The target is an acyl-CoA thioester hydrolase from Alphaproteobacteria.

Target sequence: MTAQKPRPKAEPRSAYREFYEMQTRWSDMDIYGHVNNVVYMQYCDAALNRSLIAAGALELNGSTPIGVVARNSTNYFSEISYPDNVVIGVRVEHIGNTSLLWGFGIFKDGEELTAAVSEYVHVYVNRDTRRPVPLTPELRELAERLYVSASVEEL

Starting minibinder: HYLSSEEQLEDALRRIERVRRRVERAGDDLELVLEIDVPPQPSGEGDDAIYPVYLRIRGVDRSDPDRPLLFEKLVYDLDREDAERLREVVRELQ

In silico complex, binder last:
Amino acid sequence: MTAQKPRPKAEPRSAYREFYEMQTRWSDMDIYGHVNNVVYMQYCDAALNRSLIAAGALELNGSTPIGVVARNSTNYFSEISYPDNVVIGVRVEHIGNTSLLWGFGIFKDGEELTAAVSEYVHVYVNRDTRRPVPLTPELRELAERLYVSASVEEL
Amino acid sequence: HYLSSEEQLEDALRRIERVRRRVERAGDDLELVLEIDVPPQPSGEGDDAIYPVYLRIRGVDRSDPDRPLLFEKLVYDLDREDAERLREVVRELQ
């Protein structure tokens, strides 16, 4: 049986809506000479929170709903090593009632294609009750600005 | 816009069927590939509990399966019964 699940592929910068620059740190590397895969999640989380805070969708000391990770996945295409600079592209791939599908492109600075691609399903919940809540106006507006359809139709 | 669990399930089924029909019209050129991920725990409690179901619908070129010609990625906030129904439909079509 031939492969029925296509493999993901590296993506260009044009697939993303916002971009955040970061520098790798010596401590990001593991003993194998490249940035530890867990660190990629830290870069994506930082980029996302910068976007949320700037949009007023997350107030660190406020009552804004918070995103709980329900699912994540990352695909790796090339390695990143100190002292590479990194650019994180951010997009929203789907907007639900209380959930967002976040997409992240992890680029080495100066390269056209992603070194890694990450997806996160976030459910937004009230901080105290932990119950799902509808997206706030600020979060919905941000999500709509960052929206890139994950649907491709060629027929 | 806010959709009920049932309305979201109906949307998911409609999209699956749309891609399935296009794959069917393509004959042997395309293959329908479905992926579903239902988390084991809901968000919320009691009657307010939801499952954030991830669904990926693809029509895949049999000669180049790494480059799908049709695809959709969606997240649905489904109650337990609707999440299980969607999982069953996906299972039956694979």

All structures and binding effects described here were predicted, and none was measured.

The first mutant combined V60I, F71V and K73E, and for predicted binding it was severely detrimental. In the starting design, Val60 lay against target Pro6, Phe71 covered target Ala150 and Val152, and Lys73 formed salt bridges with target Glu93 and Glu119. The mutant could not be placed reliably. Putting a carboxylate beside those glutamates was the likeliest problem, although that change was not tested alone. The starting design remained the reference.

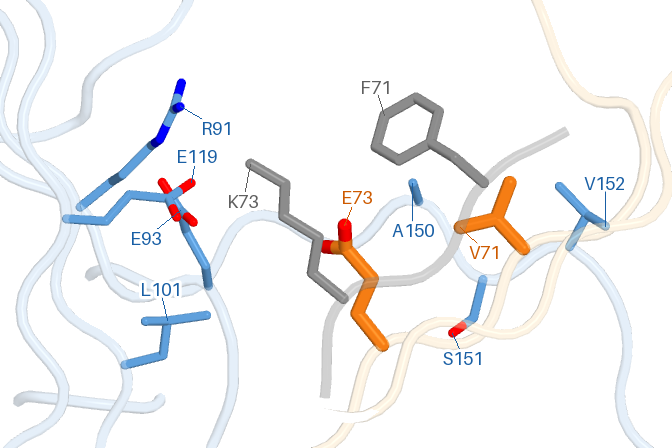
K73E and F71V near target Glu93, Glu119, Ala150 and Val152, with old side chains gray, new ones orange and target residues blue. In every panel, a dashed line is a polar contact in that particular model; a bond that most other predictions lack is treated as absent in the text.

P52M, Y54W and R56K together were likely a major setback. On the binder's second strand, Pro52 had rested on target Ala70 and Val123, and Tyr54 on target Arg71 and Leu101. Target Glu119 had accepted a hydrogen bond from that tyrosine and paired with binder Arg56. No dependable complex emerged, perhaps because methionine and tryptophan needed more room or because the tyrosine hydroxyl was gone.

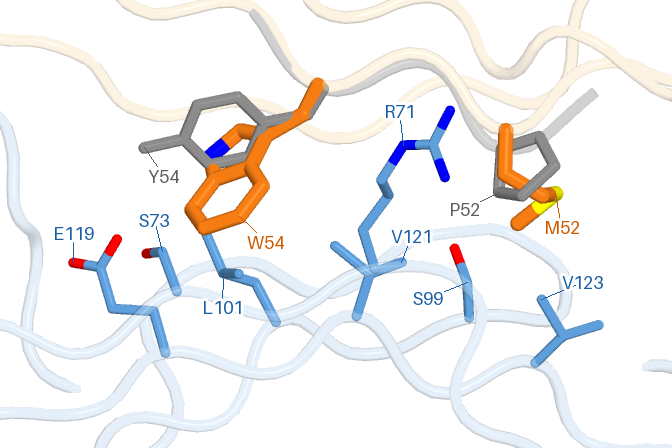
Y54W and P52M with target Arg71, Leu101, Glu119 and Val123.

S43I left the binder's predicted hold on the target much tighter. Serine in this binder loop had touched only target Pro132, whereas isoleucine also reached target Val123. A branched hydrocarbon presumably covered this nonpolar patch better than a small hydroxyl could. Elsewhere, binder Leu30 met target Leu155 and binder Asp66 gained a salt bridge to target Arg7, while binder Arg56 lost its bridge to target Glu119. This mutant became the reference.

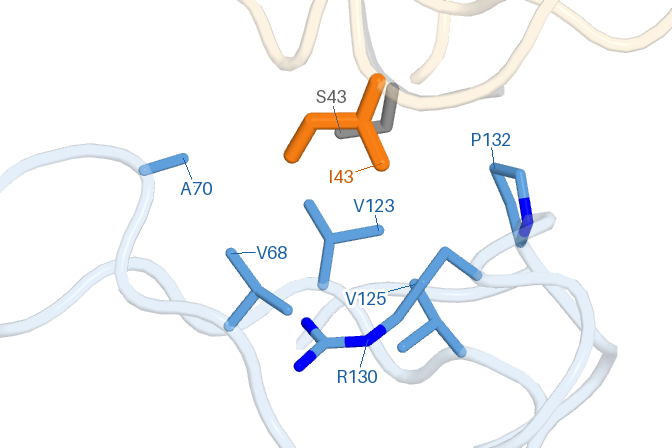
S43I beside target Val68, Val123, Val125 and Pro132.

For predicted binding, R67K was neutral. Arg67, in a binder loop, had formed a salt bridge with target Glu153, and lysine found no lasting partner. That ion pair apparently contributed little, as is common when water competes for the charges. Arginine was retained.

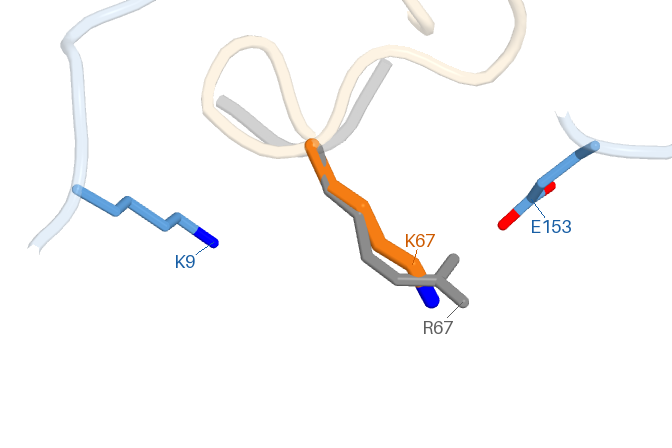
R67K with target Lys9 and Glu153.

L3N was likely a wash and was not kept. This residue near the binder's N-terminus hydrogen-bonded to target Asn97 through its backbone, which asparagine did just as leucine had. Farther away, binder Val33 gained contact with target Pro6, and binder Asp66 lost its salt bridge to target Arg7.

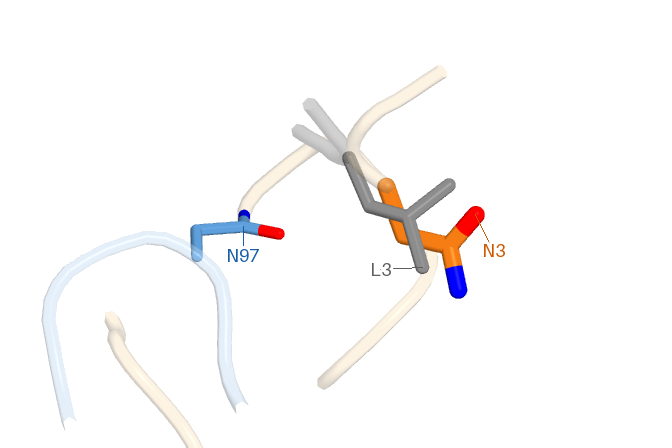
L3N next to target Asn97.

L30M, V33I and L69R left the modelled hold tighter than that of the reference. On the binder's first strand, Met30 kept leucine's contact with target Leu155, and Ile33 settled against target Ala3, where valine had only grazed the target's N-terminal segment. On the third strand, Arg69 still touched Leu155 but added a salt bridge and a main-chain hydrogen bond with target Glu154. Binder Arg22 also paired with target Glu153. Positive charge plausibly suited this acidic tail, but no single change could be credited. All three were carried forward.

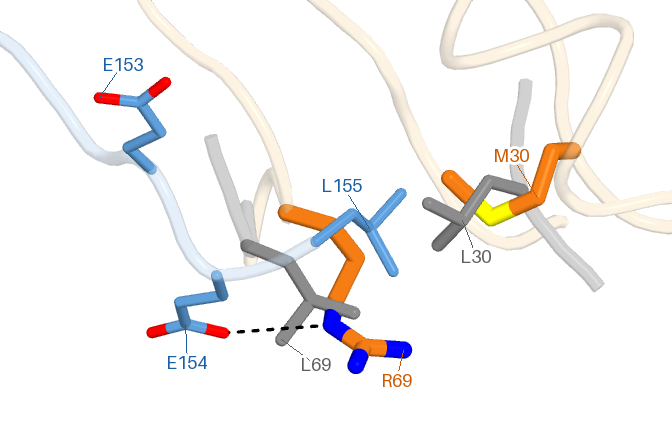
L69R and L30M along target Glu153, Glu154 and Leu155.

The combination of R22K, D37T and D48L was strongly detrimental to computed binding. Lys22 in the binder's helix preserved the salt bridge to target Glu153. Binder Asp37 and Asp48, however, had paired with target Arg71 and Arg131, respectively. Threonine offered Arg71 a neutral hydrogen bond, and leucine merely leaned on Arg131. Removing both acids may have caused the drop, even though binder Glu35 stepped in to pair with Arg71.

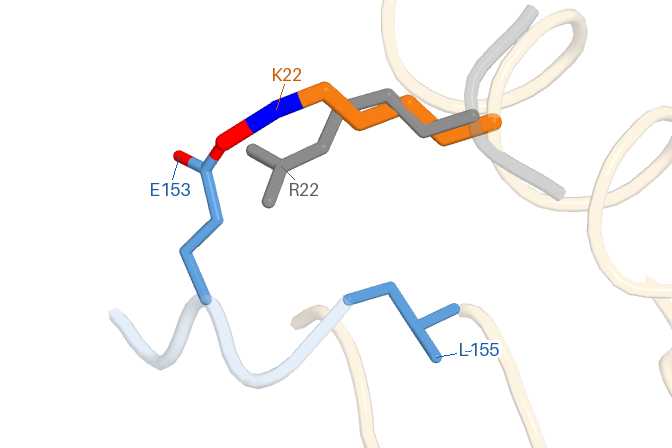
R22K near target Glu153 and Leu155.

R58F, R69L and F71A were likely a wash overall, so the reference stood. Binder Phe58 lay on target Pro6 as arginine had. Binder Leu69 kept target Leu155 but gave up the bonds to Glu154, and binder Ala71 retained only a nonpolar contact with target Val152. New interactions, including binder Ala26 against Leu155, may have offset the losses. The ring at binder position 71 appeared dispensable in this combination.

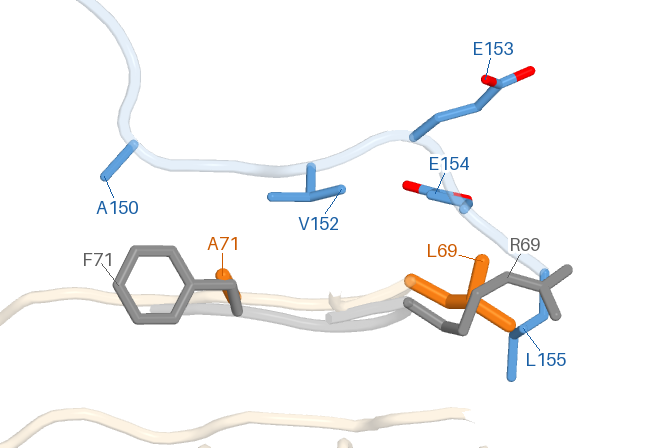
R69L and F71A with target Ala150, Val152, Glu154 and Leu155.

P52E, Y54I and R69E left the expected hold far looser, with no trustworthy bound structure. Judging from the reference, binder Glu52 would have brought a charge onto target Ala70 and Val123, binder Ile54 could not have hydrogen-bonded to target Glu119, and binder Glu69 would have faced target Glu154. Any of these could have contributed.

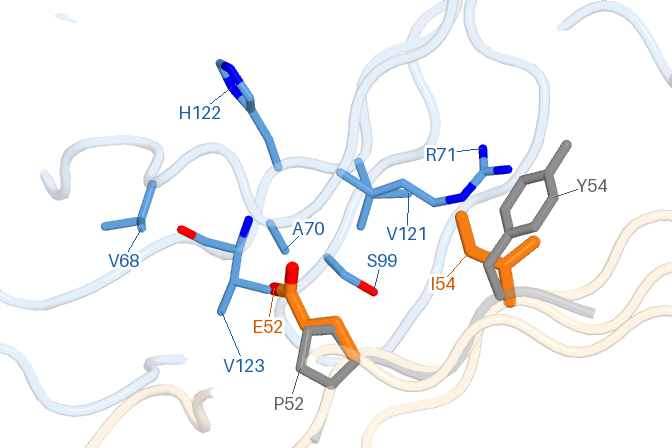
P52E and Y54I, laid onto the reference pose, near target Ala70, Arg71, Val121 and Val123.

For predicted binding, V75H alone was highly detrimental. Val75, on the binder's third strand, had nestled against target Leu101 and Val121 while its backbone bonded to target His94. The mutant had no reliable placement, suggesting that a larger, polar ring did not fit this hydrophobic spot.

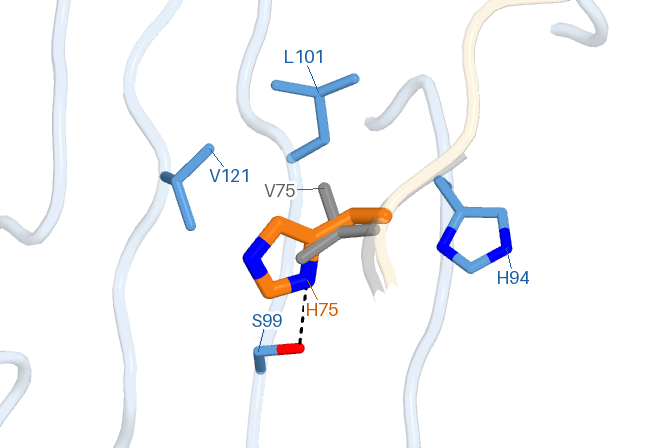
V75H among target His94, Ser99, Leu101 and Val121.

F71E was likely an improvement, and it became the new reference. Glutamate kept phenylalanine's main-chain hydrogen bond and packing with target Val152, while giving up target Ala150. Binder Glu35 gained a salt bridge to target Arg71, and binder Lys73 lost some packing. The contacts did not clearly explain the gain, though the backbone pairing may have mattered more here than a hydrophobic side chain.

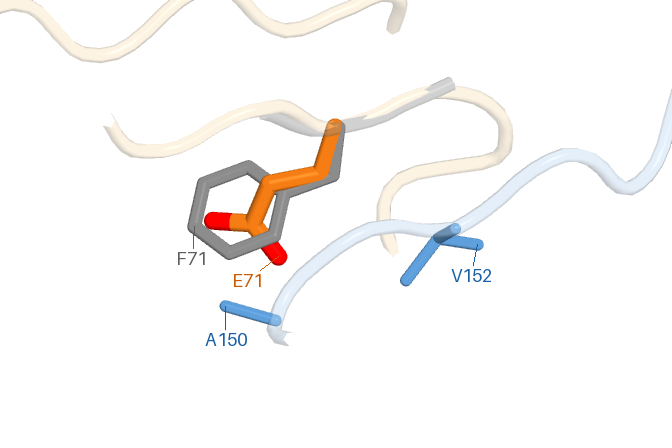
F71E beside target Ala150 and Val152.

E31W, R58M and D66W left the computed hold looser. Binder Trp31 reached target Met1, where glutamate had hardly engaged the target, and binder Met58 stayed on target Pro6. Binder Asp66 had held target Arg7 by both its charge and its backbone, but tryptophan only brushed that stretch. This was a plausible cost, as was the loss of the hydrogen bond from binder Tyr54 to target Glu119.

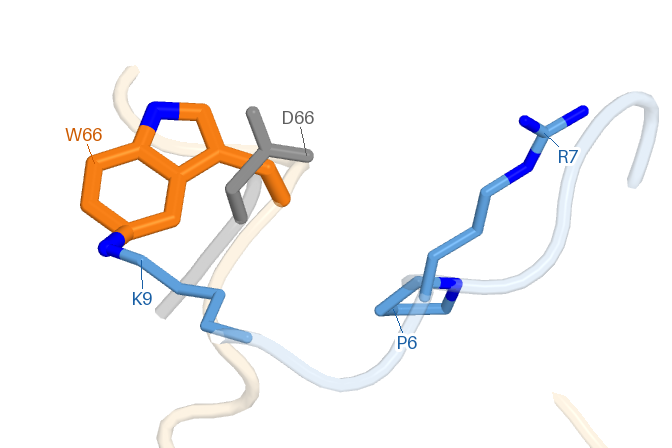
D66W with target Pro6, Arg7 and Lys9.

Together, I33V, R69V and V75I were detrimental to modelled binding. Binder Val33 still touched target Ala3 and added Lys5, and binder Ile75 kept valine's partners. Binder Val69 shifted its main-chain bond from target Glu154 to Glu153, while binder Arg22, Arg67 and Glu71 lost polar links to the same tail. Either the disturbed tail or crowding from isoleucine's extra carbon could have been responsible.

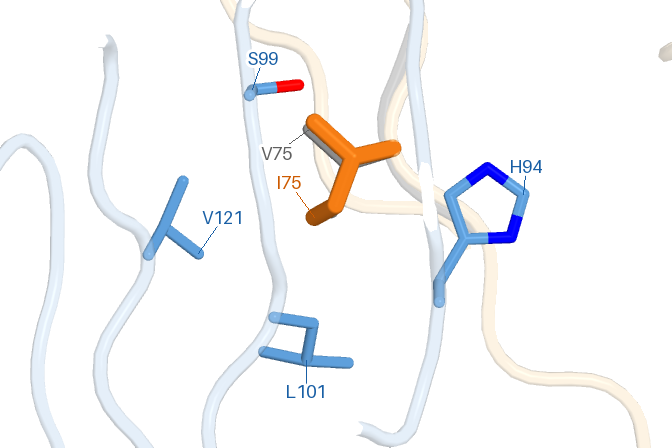
V75I among target His94, Ser99, Leu101 and Val121.

R22L, I43Y and R69Y were likely a setback. Binder Tyr43 spread beyond isoleucine's footprint onto target Val68 and Ala70, but binder Pro52 lost its own contact with Ala70. Binder Leu22 traded a salt bridge to target Glu153 for packing against Leu155, and binder Tyr69 moved its backbone bond from target Glu154 to Glu153. The wider hydrophobic coverage may not have repaid the removal of arginines near the acidic tail.

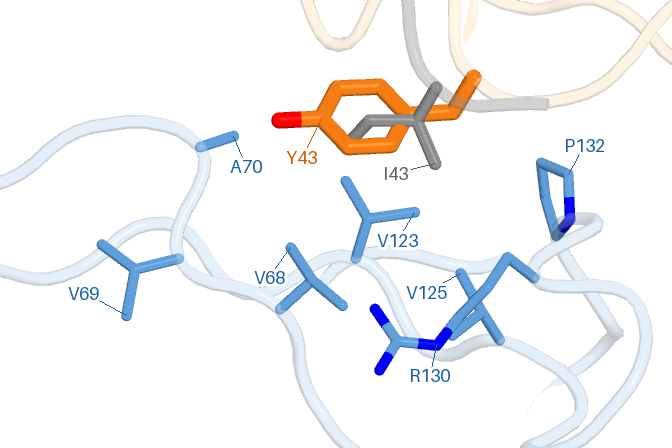
I43Y with target Val68, Ala70, Val123 and Pro132.

M30W left the predicted hold about as it was, and methionine stayed. Binder Met30 had touched target Leu155, whereas tryptophan made no persistent contact. Several links to the tail disappeared while binder Glu71 gained a main-chain bond to target Ser151, suggesting that the tail could rearrange somewhat at little cost.

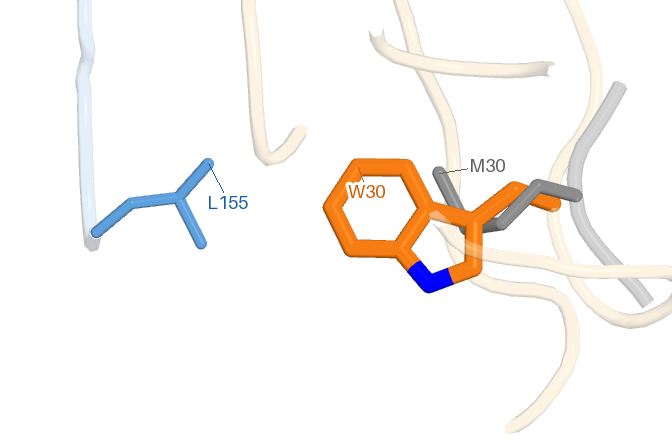
M30W near target Leu155.

For expected binding, H1Y was neutral and was not adopted. Histidine and tyrosine at the binder's first position both only skimmed target Asn97, so there was probably little to gain or lose.

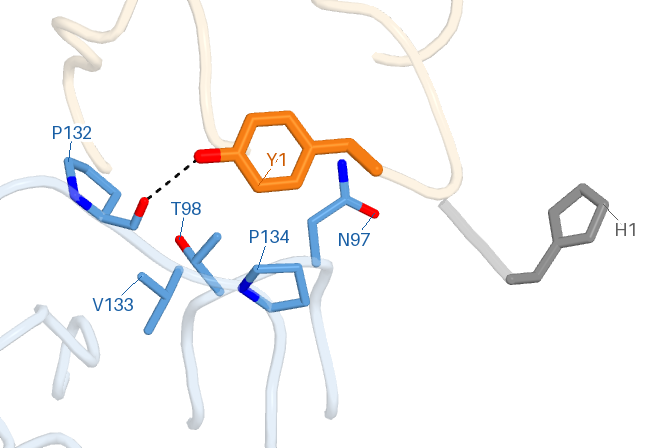
H1Y, with the old binder laid onto the new pose, near target Asn97, Thr98 and Pro134.

L3R was likely another wash, leaving the reference unchanged. The backbone hydrogen bond to target Asn97 survived again. Leucine, asparagine and arginine all served about equally, as expected for a position that worked through its main chain.

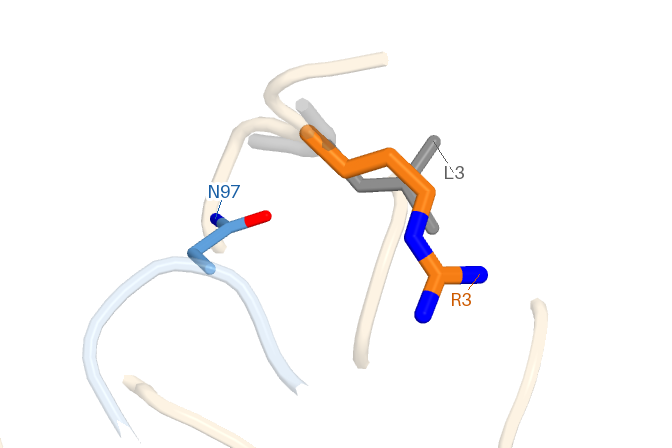
L3R next to target Asn97.

V75S left the modelled hold looser than that of the reference. Serine kept the backbone bond to target His94 and added a hydrogen bond to target Ser99, but lost valine's packing against target Leu101 and Val121. The new polar bond apparently could not replace that hydrophobic contact.

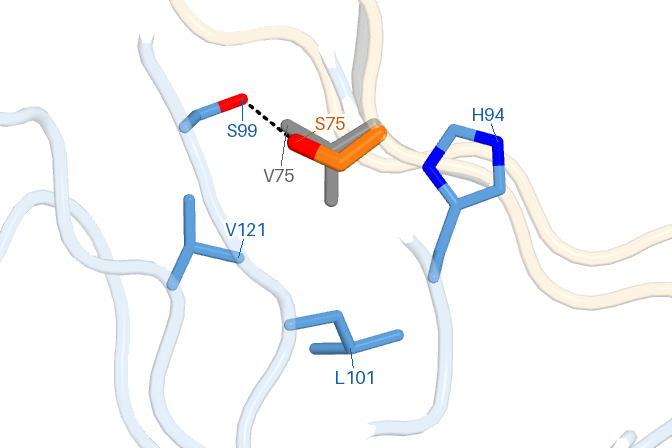
V75S among target His94, Ser99, Leu101 and Val121.

The best design carried L30M, V33I, S43I, L69R and F71E. It had a confidently modelled interface and was predicted to bind far better than the start.

Final sequence: HYLSSEEQLEDALRRIERVRRRVERAGDDMELILEIDVPPQPIGEGDDAIYPVYLRIRGVDRSDPDRPRLEEKLVYDLDREDAERLREVVRELQ

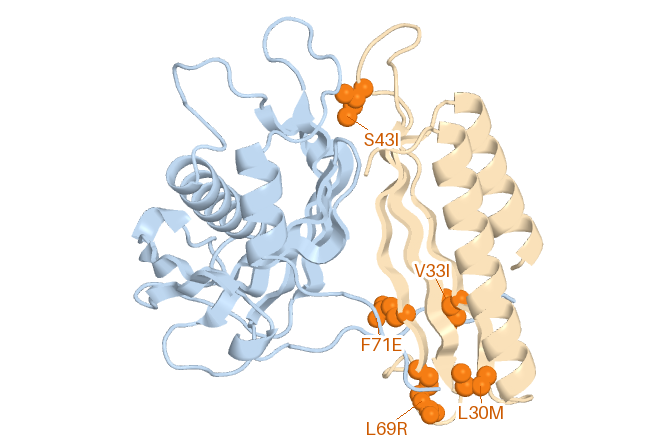
The final complex, with the target pale blue, the binder pale orange and side chains that differ from the start as orange spheres.

The predictions favored a binder that covered the target's sheet with closely fitted side chains. Binder Ile43 against target Val123 and Pro132, and binder Val75 against target Leu101 and Val121, had the clearest support from single changes. Binder Pro52 and Tyr54 also appeared worth preserving, although they were only changed in combination.

Around that center, the favored designs matched the target's charges. Binder Asp37, Asp48 and Asp66 faced target Arg71, Arg131 and Arg7, binder Lys73 faced target Glu93 and Glu119, and binder Arg22 and Arg69 lay along the acidic tail. This evidence came from combined changes, and Arg69 was once replaced without net cost. Binder positions 69 and 71 paired with the tail's backbone, with glutamate preferred over phenylalanine at 71, while positions 1, 3, 30 and 67 tolerated the replacements tried.

The predictions argued against a small polar residue at binder position 43, histidine or serine at 75, and combinations that replaced Pro52 and Tyr54, stripped the acids facing target arginines or reversed the charge of Lys73.